# A nanobody against a Bacteroidota phosphoribosylpyrophosphate synthetase

The site on this Bacteroidota phosphoribosylpyrophosphate synthetase posed a problem of mixed chemistry. Its strands, loops and helix placed isoleucine, valine and phenylalanine among glutamates and arginines, so a binder had to cover greasy surface without stranding charged groups.

The target sequence, possibly a single domain: MTKRSYTSLSEAVNDLVKEGYKENFRSEIDFIKALHSGHTYKPEDLVITEIFRFEGMTNPADSTELFVIETKDGVRGTMVVSFGAKHSQNEDLIRRIEVNRNSF

The starting 124-residue nanobody (VHH): QVQLVESGGGLVQAGGSLKVSCAASGRTSGLVVMAWFRQAPGKEREFVSGIVGKFITRYADSVKGRFTISRDNTKNTVSLQMDSLKPEDTAVYYCAAADNLTGNVLSEEAYDYWGQGTQVTVSS

Predicted starting complex, target first:
């Protein structure tokens, strides 16, 4: 119902962890890795349910997006994506992840 | 606080192509998602295509393969290239945007800002 809003990345991550989004995901070349469990996922096994954007005060190029993610096997976590780095392979992989608000 | 203005609508023959564009103005830094919806006469407004963040794109099944969404984040402009147009694509096309994605990208409720729409008419 009420849309959540955050002023900083650390505030968002802390709140999401309290809500059960405890995993930390990282996009690799060919898969998404859950850093805490060590499990790997295909993009088809994930859904992005929310995205928050955090900008630098003076330069939008310093922006960061926080992806809120659920997996088909019930794991909940987040993935931080920073702009300004070359990541064309990561873009192709991330493009395949479903984007929906629906929780599983 | 954010205004969206669509342009590029018009009349086109079936099989033809058309590009619609949406310019965002006002406080526009940080728009996470921009999307196109359309409403045909007598129908509910429906999702057409969206771009989330810098490069994540989504398309309604009815337009996939024919429509291409693109975004210029420097200008906060989103465009929809519509190829192989059919009479069924006739509608008012609305631009929509949100600061963050906190809902279903396919649902109107996910979007905070809406344009006035631009008419696209595809004649047979």
């Amino acid at each position: 119902m009420t849309k959540r809003s955050y002023t900083s990345l650390s505030e968002a991550v802390n709140d999401l962890v309290k809500e059960g989004y405890k995993e930390n995901f990282r996009s690799e070349i060919d898969f998404i890795k859950a850093l805490h469990s060590g499990h790997t996922y295909k993009p088809e096994d994930l859904v992005i349910t929310e995205i928050f954007r955090f900008e630098g005060m003076t330069n939008p190029a310093d922006s960061t997006e926080l992806f809120v993610i659920e997996t088909k096997d019930g794991v909940r976590g987040t993935m931080v994506v920073s702009f300004g780095a070359k990541h064309s392979q990561n873009e192709d992989l991330i493009r395949r992840i479903e984007v929906n608000r629906n929780s599983f | 606080q954010v205004q969206l203005v669509e342009s590029g609508g018009g009349l086109v023959q079936a099989g033809g192509s058309l590009k619609v564009s949406c310019a965002a103005s006002g406080r526009t830094s940080g728009l996470v998602v921009m999307a196109w919806f359309r409403q045909a006469p007598g129908k509910e407004r429906e999702f057409v295509s969206g771009i989330v963040g810098k490069f994540i794109t989504r398309y309604a099944d009815s337009v996939k393969g024919r429509f291409t969404i693109s975004r210029d984040n420097t200008k906060n402009t989103v465009s929809l290239q519509m190829d192989s147009l059919k009479p069924e694509d006739t509608a008012v096309y609305y631009c929509a945007a949100a600061d963050n994605l906190t809902g279903n990208v396919l649902s109107e409720e996910a979007y905070d800002y809406w344009g006035q729409g631009t008419q696209v008419t595809v004649s047979s």

All structures and binding effects were computed rather than measured. Numbering runs sequentially along each chain, not by an antibody scheme. Each variant was made from the best design so far, the parent, and every mutation was in the nanobody.

## 1. Gly103→Ala

Gly103 lay in CDR3 and had no assignable partner, because the starting nanobody could not be placed reliably on the target. Predicted binding went neither up nor down with alanine. The placement stayed uncertain, and the parent was kept.

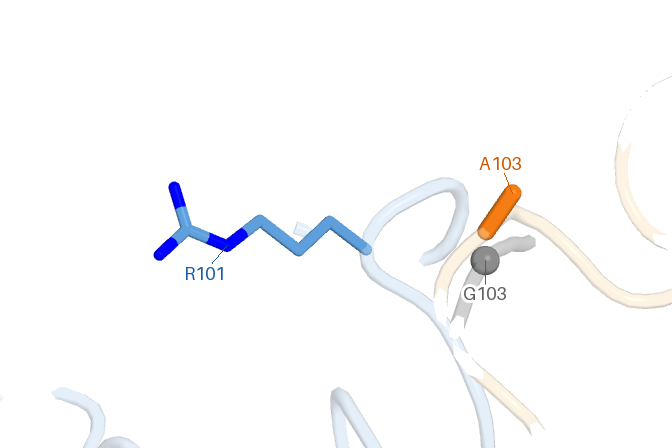
Gly103→Ala with target Arg101, showing the old side chain in gray, the new one in orange and target residues in blue. Throughout, dashed lines are the polar contacts of just the one model drawn; the text goes by what most predictions agree on, which may be fewer bonds.

## 2. Leu101→Asp

Leu101, also in CDR3, likewise had no defined contacts. Against the parent, the aspartate variant was predicted to bind worse. Burying a carboxylate usually costs more than burying a leucine, but without a trustworthy pose that explanation remained a guess.

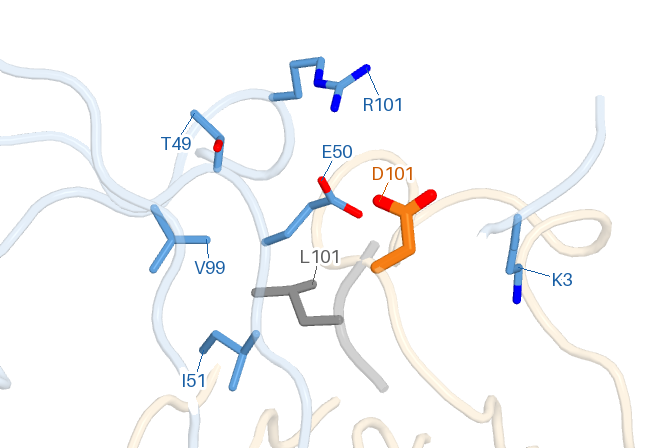
Leu101→Asp with target residues including Glu50, Ile51 and Val99.

## 3. Phe55→Leu

The partners of Phe55, in CDR2, were equally unknown. In silico, leucine looked like a wash. With the complex still unresolved, this said little about the ring's value, and phenylalanine stayed.

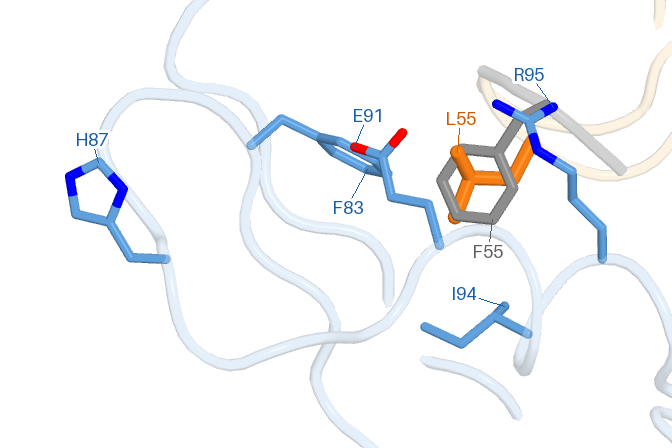
Phe55→Leu with target Phe83, His87, Glu91, Ile94 and Arg95.

## 4. Val105→Tyr

Val105 was another CDR3 residue without a known contact. With tyrosine, predicted binding rose sharply, and the variant became the parent. A credible pose emerged, with Tyr105 against the target's Val99. The broad ring probably covered hydrophobic surface beyond a valine's reach, helping to settle the nanobody in one orientation.

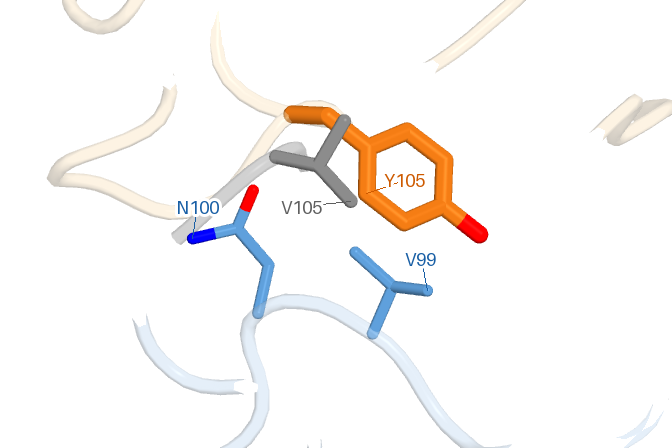
Val105→Tyr with target Val99 and Asn100.

## 5. Lys54→Gly + Tyr105→Trp

In CDR2, Lys54 lay against the target's Arg53 and Phe83 and made a backbone hydrogen bond to Glu65, while Tyr105 rested on Val99. The pair was expected to bind less well than the parent and was dropped.

Gly54 held no lasting contact. Trp105 met target Val99 and Asn100, and the nanobody's Val52 picked up Ile51. Stripping position 54 seemed the likelier liability, although the two mutations were not separated.

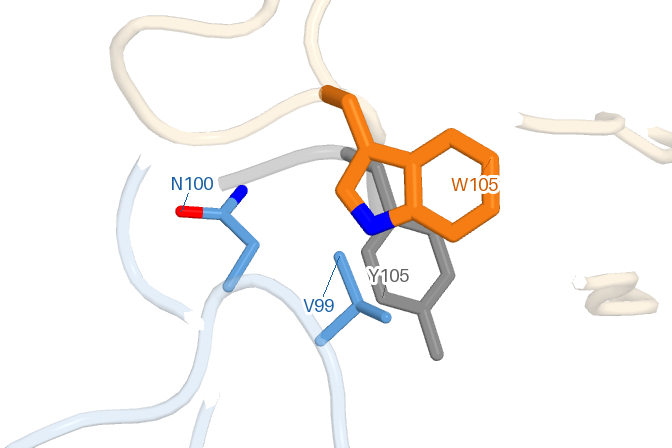
Tyr105→Trp with target Val99 and Asn100.

## 6. Val32→Ile + Arg58→Lys

Val32 in CDR1 touched the target's Ile51 and Arg53, and Arg58 in CDR2 hydrogen-bonded to the backbone of its Arg95 and Ile97. The calculation marked this combination as a downgrade.

Ile32 kept only Ile51, and Lys58 leaned on Val99 without those hydrogen bonds. A guanidinium can bridge backbone carbonyls more readily than a lysine amine, which may explain the loss, though Ile32 could have contributed.

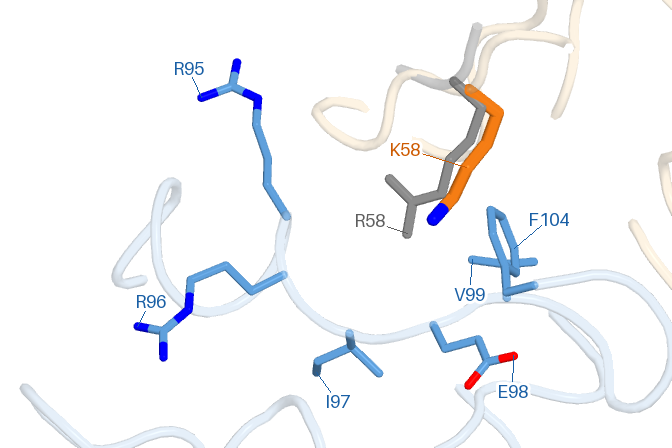
Arg58→Lys with target residues including Arg95, Ile97 and Val99.

## 7. Gly53→Tyr

The nanobody's Gly53, in CDR2, only grazed target Arg53 and Glu65. Tyrosine left predicted binding about level, so the parent stood.

The ring reached target Glu65, Phe67 and Val81, and nanobody Asn100 bonded to the backbone of target Arg53. An unfavorable approach between framework Arg71 and that arginine also disappeared. However, nanobody Phe55 lost Phe83 and Ile56 lost Phe67, so the gains and losses apparently cancelled.

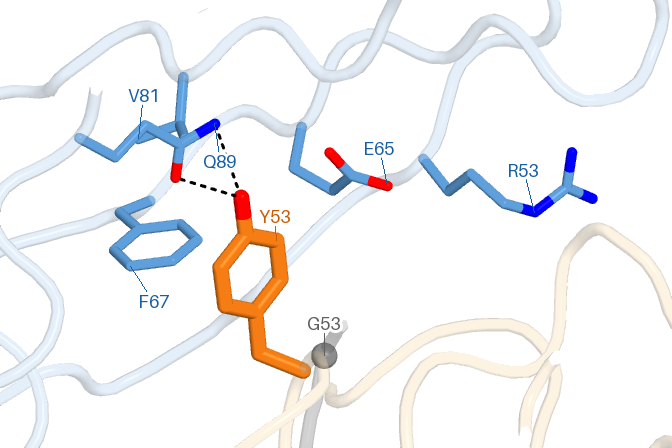
Gly53→Tyr with target Arg53, Glu65, Phe67, Val81 and Gln89.

## 8. Phe55→Tyr + Leu101→Phe

Phe55 nestled among the target's Phe83, Glu91, Ile94 and Arg95, with a backbone hydrogen bond to Arg95. Leu101 lay on target Ile51, and their main chains were hydrogen-bonded. Relative to the parent, the double mutant was predicted to bind far worse.

It could no longer be placed with confidence. Either the extra hydroxyl or the bulkier ring might have crowded a close fit, and neither was tried alone.

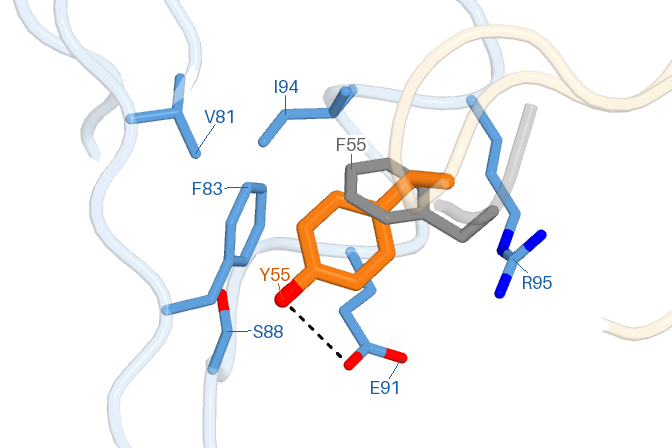
Phe55→Tyr with target residues including Phe83, Glu91, Ile94 and Arg95.

## 9. Leu31→Gln + Val52→Ile

Leu31 in CDR1 made a backbone hydrogen bond to target Arg53, and Val52 in CDR2 just brushed Ile51 and Val99. In silico this looked like an upgrade, and both mutations were carried forward.

Gln31 had only marginal contact with Arg53, whereas Ile52 settled against Val99. The added methylene plausibly filled a small hydrophobic gap, but the gain could only be assigned to the pair.

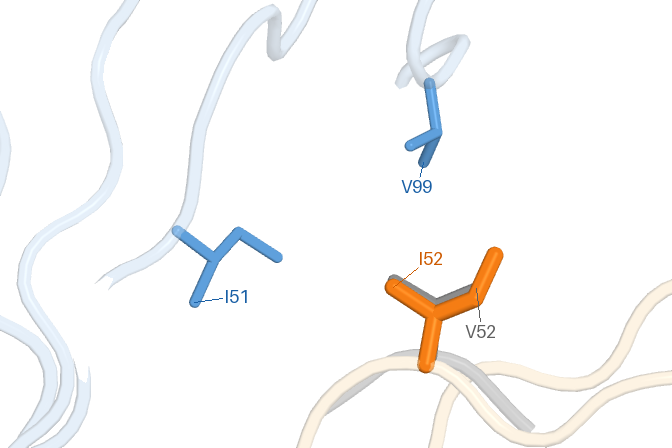
Val52→Ile with target Ile51 and Val99.

## 10. Tyr105→Leu

In the new parent, Tyr105 covered the target's Val99 and Asn100. Leucine sent predicted binding downward. It kept Asn100 and made a backbone hydrogen bond there, but gave up Val99, while nanobody Leu101 lost Glu50. Hydrophobic character alone was apparently no substitute for the ring's reach.

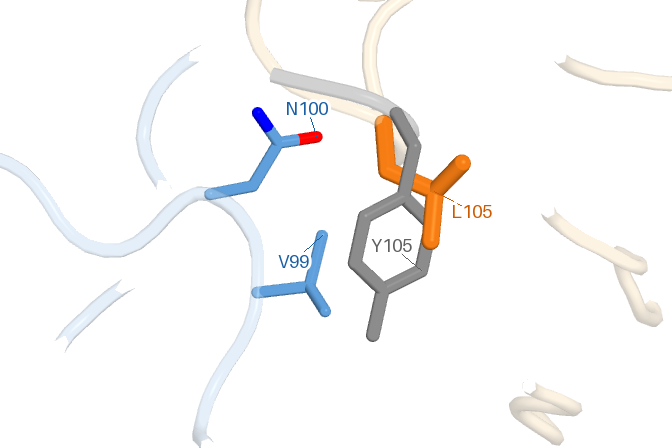
Tyr105→Leu with target Val99 and Asn100.

## 11. Leu101→Ile + Tyr105→Ser

Leu101 contacted target Glu50, Ile51 and Asn100 and paired its backbone with Ile51, while Tyr105 lay over Val99 and Asn100. This variant was expected to bind much worse than the parent.

The pose moved. Ile101 kept those neighbors and added Val99 but lost the backbone bond, and Ser105 met target Ser103 instead. Nanobody Asn100 and Thr102 left Phe52, and new contacts from Ser29, Lys54 and Asn73 did not compensate. Losing the ring probably mattered, though β-branching at 101 may also have disturbed the loop.

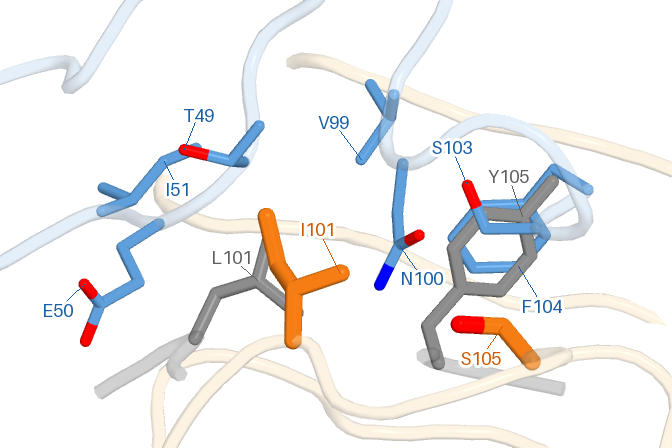
Leu101→Ile + Tyr105→Ser with target residues including Glu50, Ile51, Val99, Asn100 and Ser103.

## 12. Ile52→Tyr

Ile52 rested on the target's Val99. Modelled with tyrosine there, the nanobody came out as a poorer binder. Tyr52 left Val99 and scarcely reached Ile51. Nanobody Thr102 replaced Leu101 against Glu50, and Lys54 gained a backbone bond to Glu65. The space seemed to suit a compact aliphatic group better than a long ring.

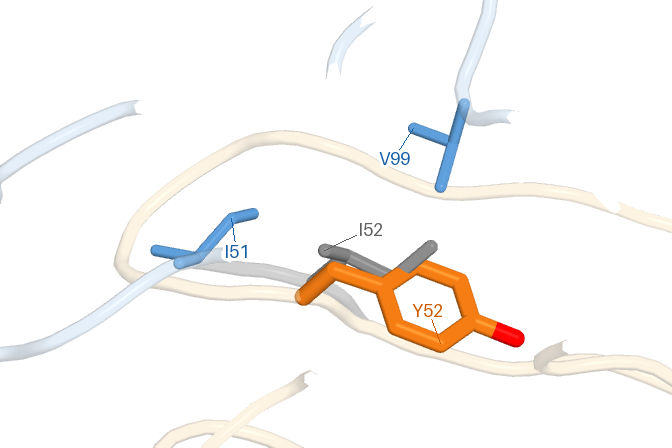
Ile52→Tyr with target Ile51 and Val99.

## 13. Lys54→Phe

In this parent, Lys54 touched only target Phe83. With phenylalanine, predicted binding went up, and the variant became the parent.

Phe54 spread across target Arg53, Ser63, Thr64, Glu65, Val81, Ser82 and Phe83, with a backbone hydrogen bond to Glu65, although neighboring Phe55 relinquished Phe83. The ring probably filled this broad patch better than a flexible lysine, and it also removed a positive charge near Arg53.

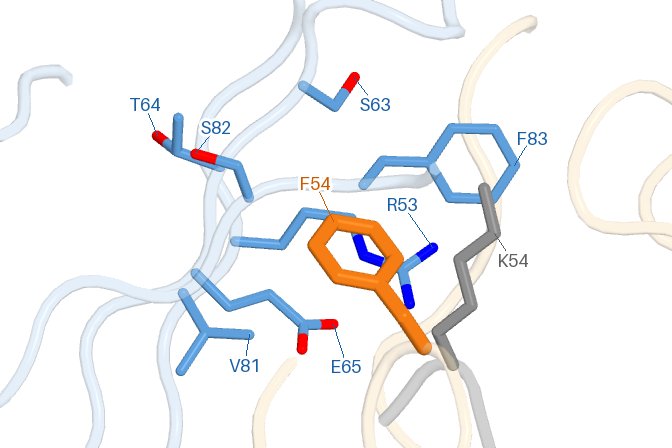
Lys54→Phe with target Arg53, Ser63, Thr64, Glu65, Val81, Ser82 and Phe83.

## 14. Asn100→Ala

The nanobody's Asn100, in CDR3, lay against target Phe52. The alanine variant was predicted to bind about as well as the parent and was not adopted. Ala100 kept that contact, nanobody Val32 also reached Phe52, and Gln31 gained a backbone bond to Arg53. The amide therefore seemed dispensable.

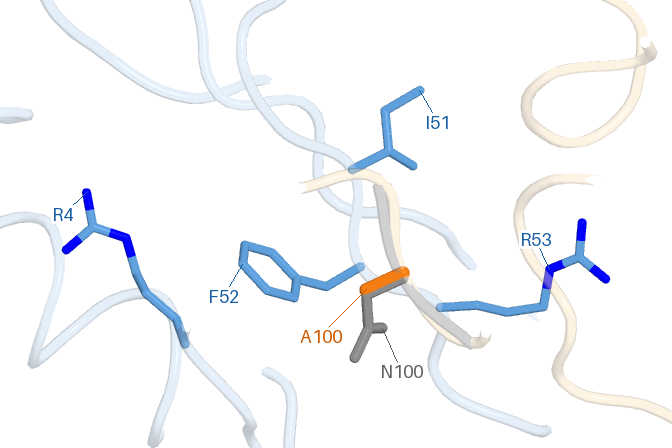
Asn100→Ala with target Arg4, Ile51, Phe52 and Arg53.

## 15. Gly30→Thr

Gly30 in CDR1 made a backbone hydrogen bond to target Arg53. In the calculation, threonine made little difference, and glycine stayed.

Thr30 hydrogen-bonded to Arg53 and Glu55, the backbones of nanobody Gln31 and Gly53 engaged Arg53, and Asn104 met target Arg101. The richer contacts did not account for the flat result, though such polar bonds may merely replace bonds to water.

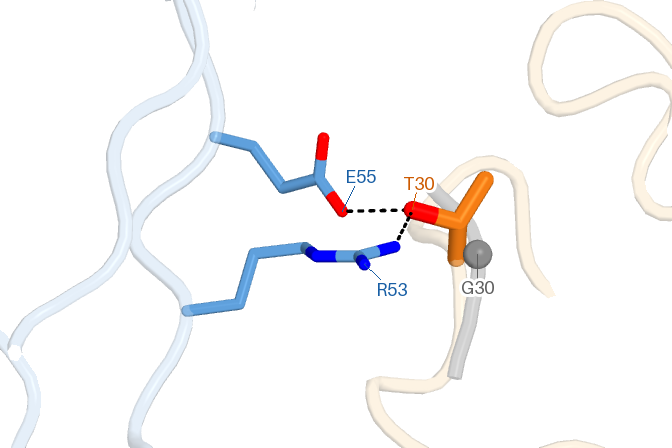
Gly30→Thr with target Arg53 and Glu55.

## 16. Tyr105→Val

Tyr105 now lay on target Val99 and Asn100, with a backbone hydrogen bond to the latter. On returning to valine, predicted binding fell. Val105 hardly reached Asn100 and lost both Val99 and the hydrogen bond, suggesting that the improved CDR2 had not made the ring redundant.

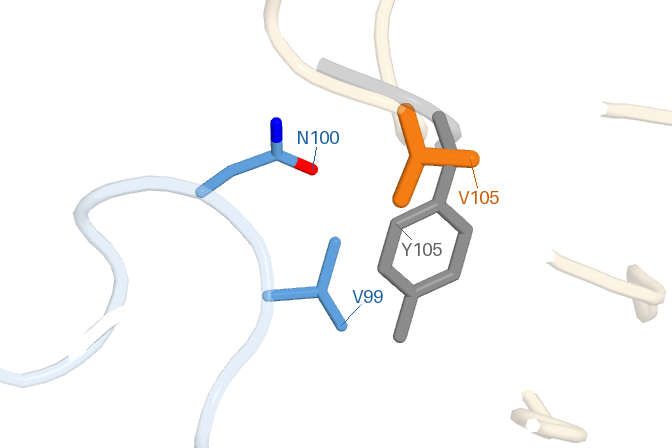
Tyr105→Val with target Val99 and Asn100.

## 17. Tyr105→Leu

Leucine replaced the same tyrosine over target Val99 and Asn100, this time with Phe54 present. The variant was predicted to bind far worse than the parent.

Leu105 moved to target Ser103 and Phe104. Nanobody Phe47 and Ile52 also met Phe104, and Ile56 reached Ile94. Meanwhile, Leu101 lost its backbone bond to Ile51, and nanobody Asn100 and Thr102 left Phe52. The tyrosine had probably been holding much of CDR3 in register.

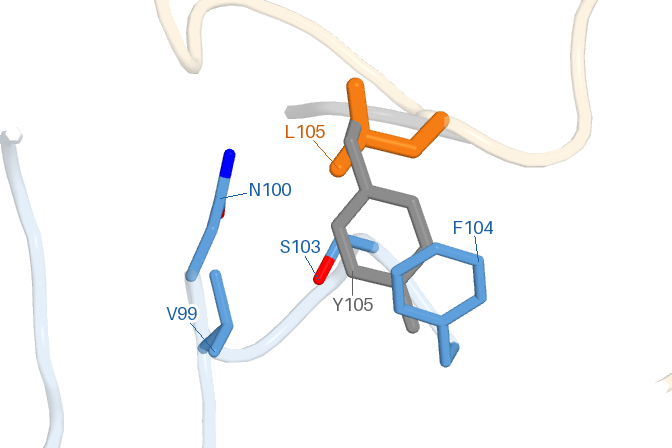
Tyr105→Leu with target Val99, Asn100, Ser103 and Phe104.

## The best design and what the target wants

The best design came from variant 13 and carried Leu31→Gln + Val52→Ile + Lys54→Phe + Val105→Tyr. It had a confidently modelled interface and was predicted to bind far better than the start.

Its sequence: QVQLVESGGGLVQAGGSLKVSCAASGRTSGQVVMAWFRQAPGKEREFVSGIIGFFITRYADSVKGRFTISRDNTKNTVSLQMDSLKPEDTAVYYCAAADNLTGNYLSEEAYDYWGQGTQVTVSS

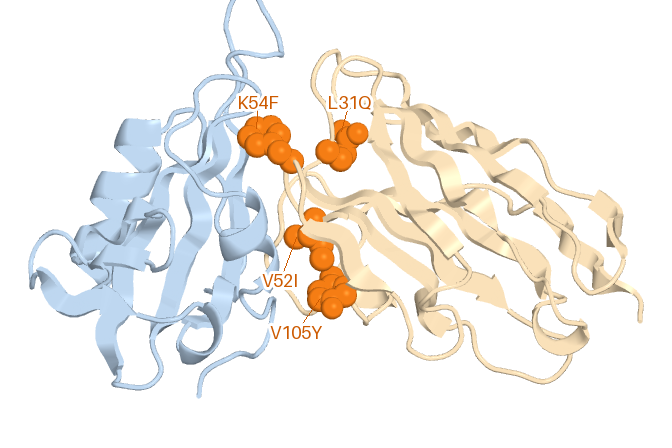
The final complex, with the target in pale blue, the nanobody in pale orange and the side chains that differ from the start as orange spheres.

The predictions favored two aromatic anchors, each supported by a single mutation: Tyr105 over the target's Val99 and Asn100, and Phe54 on the patch between Arg53, Glu65 and Phe83. They also favored a compact aliphatic residue at 52, against Val99.

With less certainty, since the evidence came largely from paired mutations, they favored keeping Phe55 against target Ile94 and Arg95, Arg58 bonded to the backbone of Arg95 and Ile97, and Leu101 paired with Ile51. Nanobody positions 30, 53 and 100 tolerated the substitutions tried but gained nothing from them.

The predictions argued against small or aliphatic residues at 105, tyrosine at 52 and aspartate at 101. Overall, they favored well-fitted hydrophobic side chains supported by backbone hydrogen bonds, while extra contacts alone were no assurance of improvement.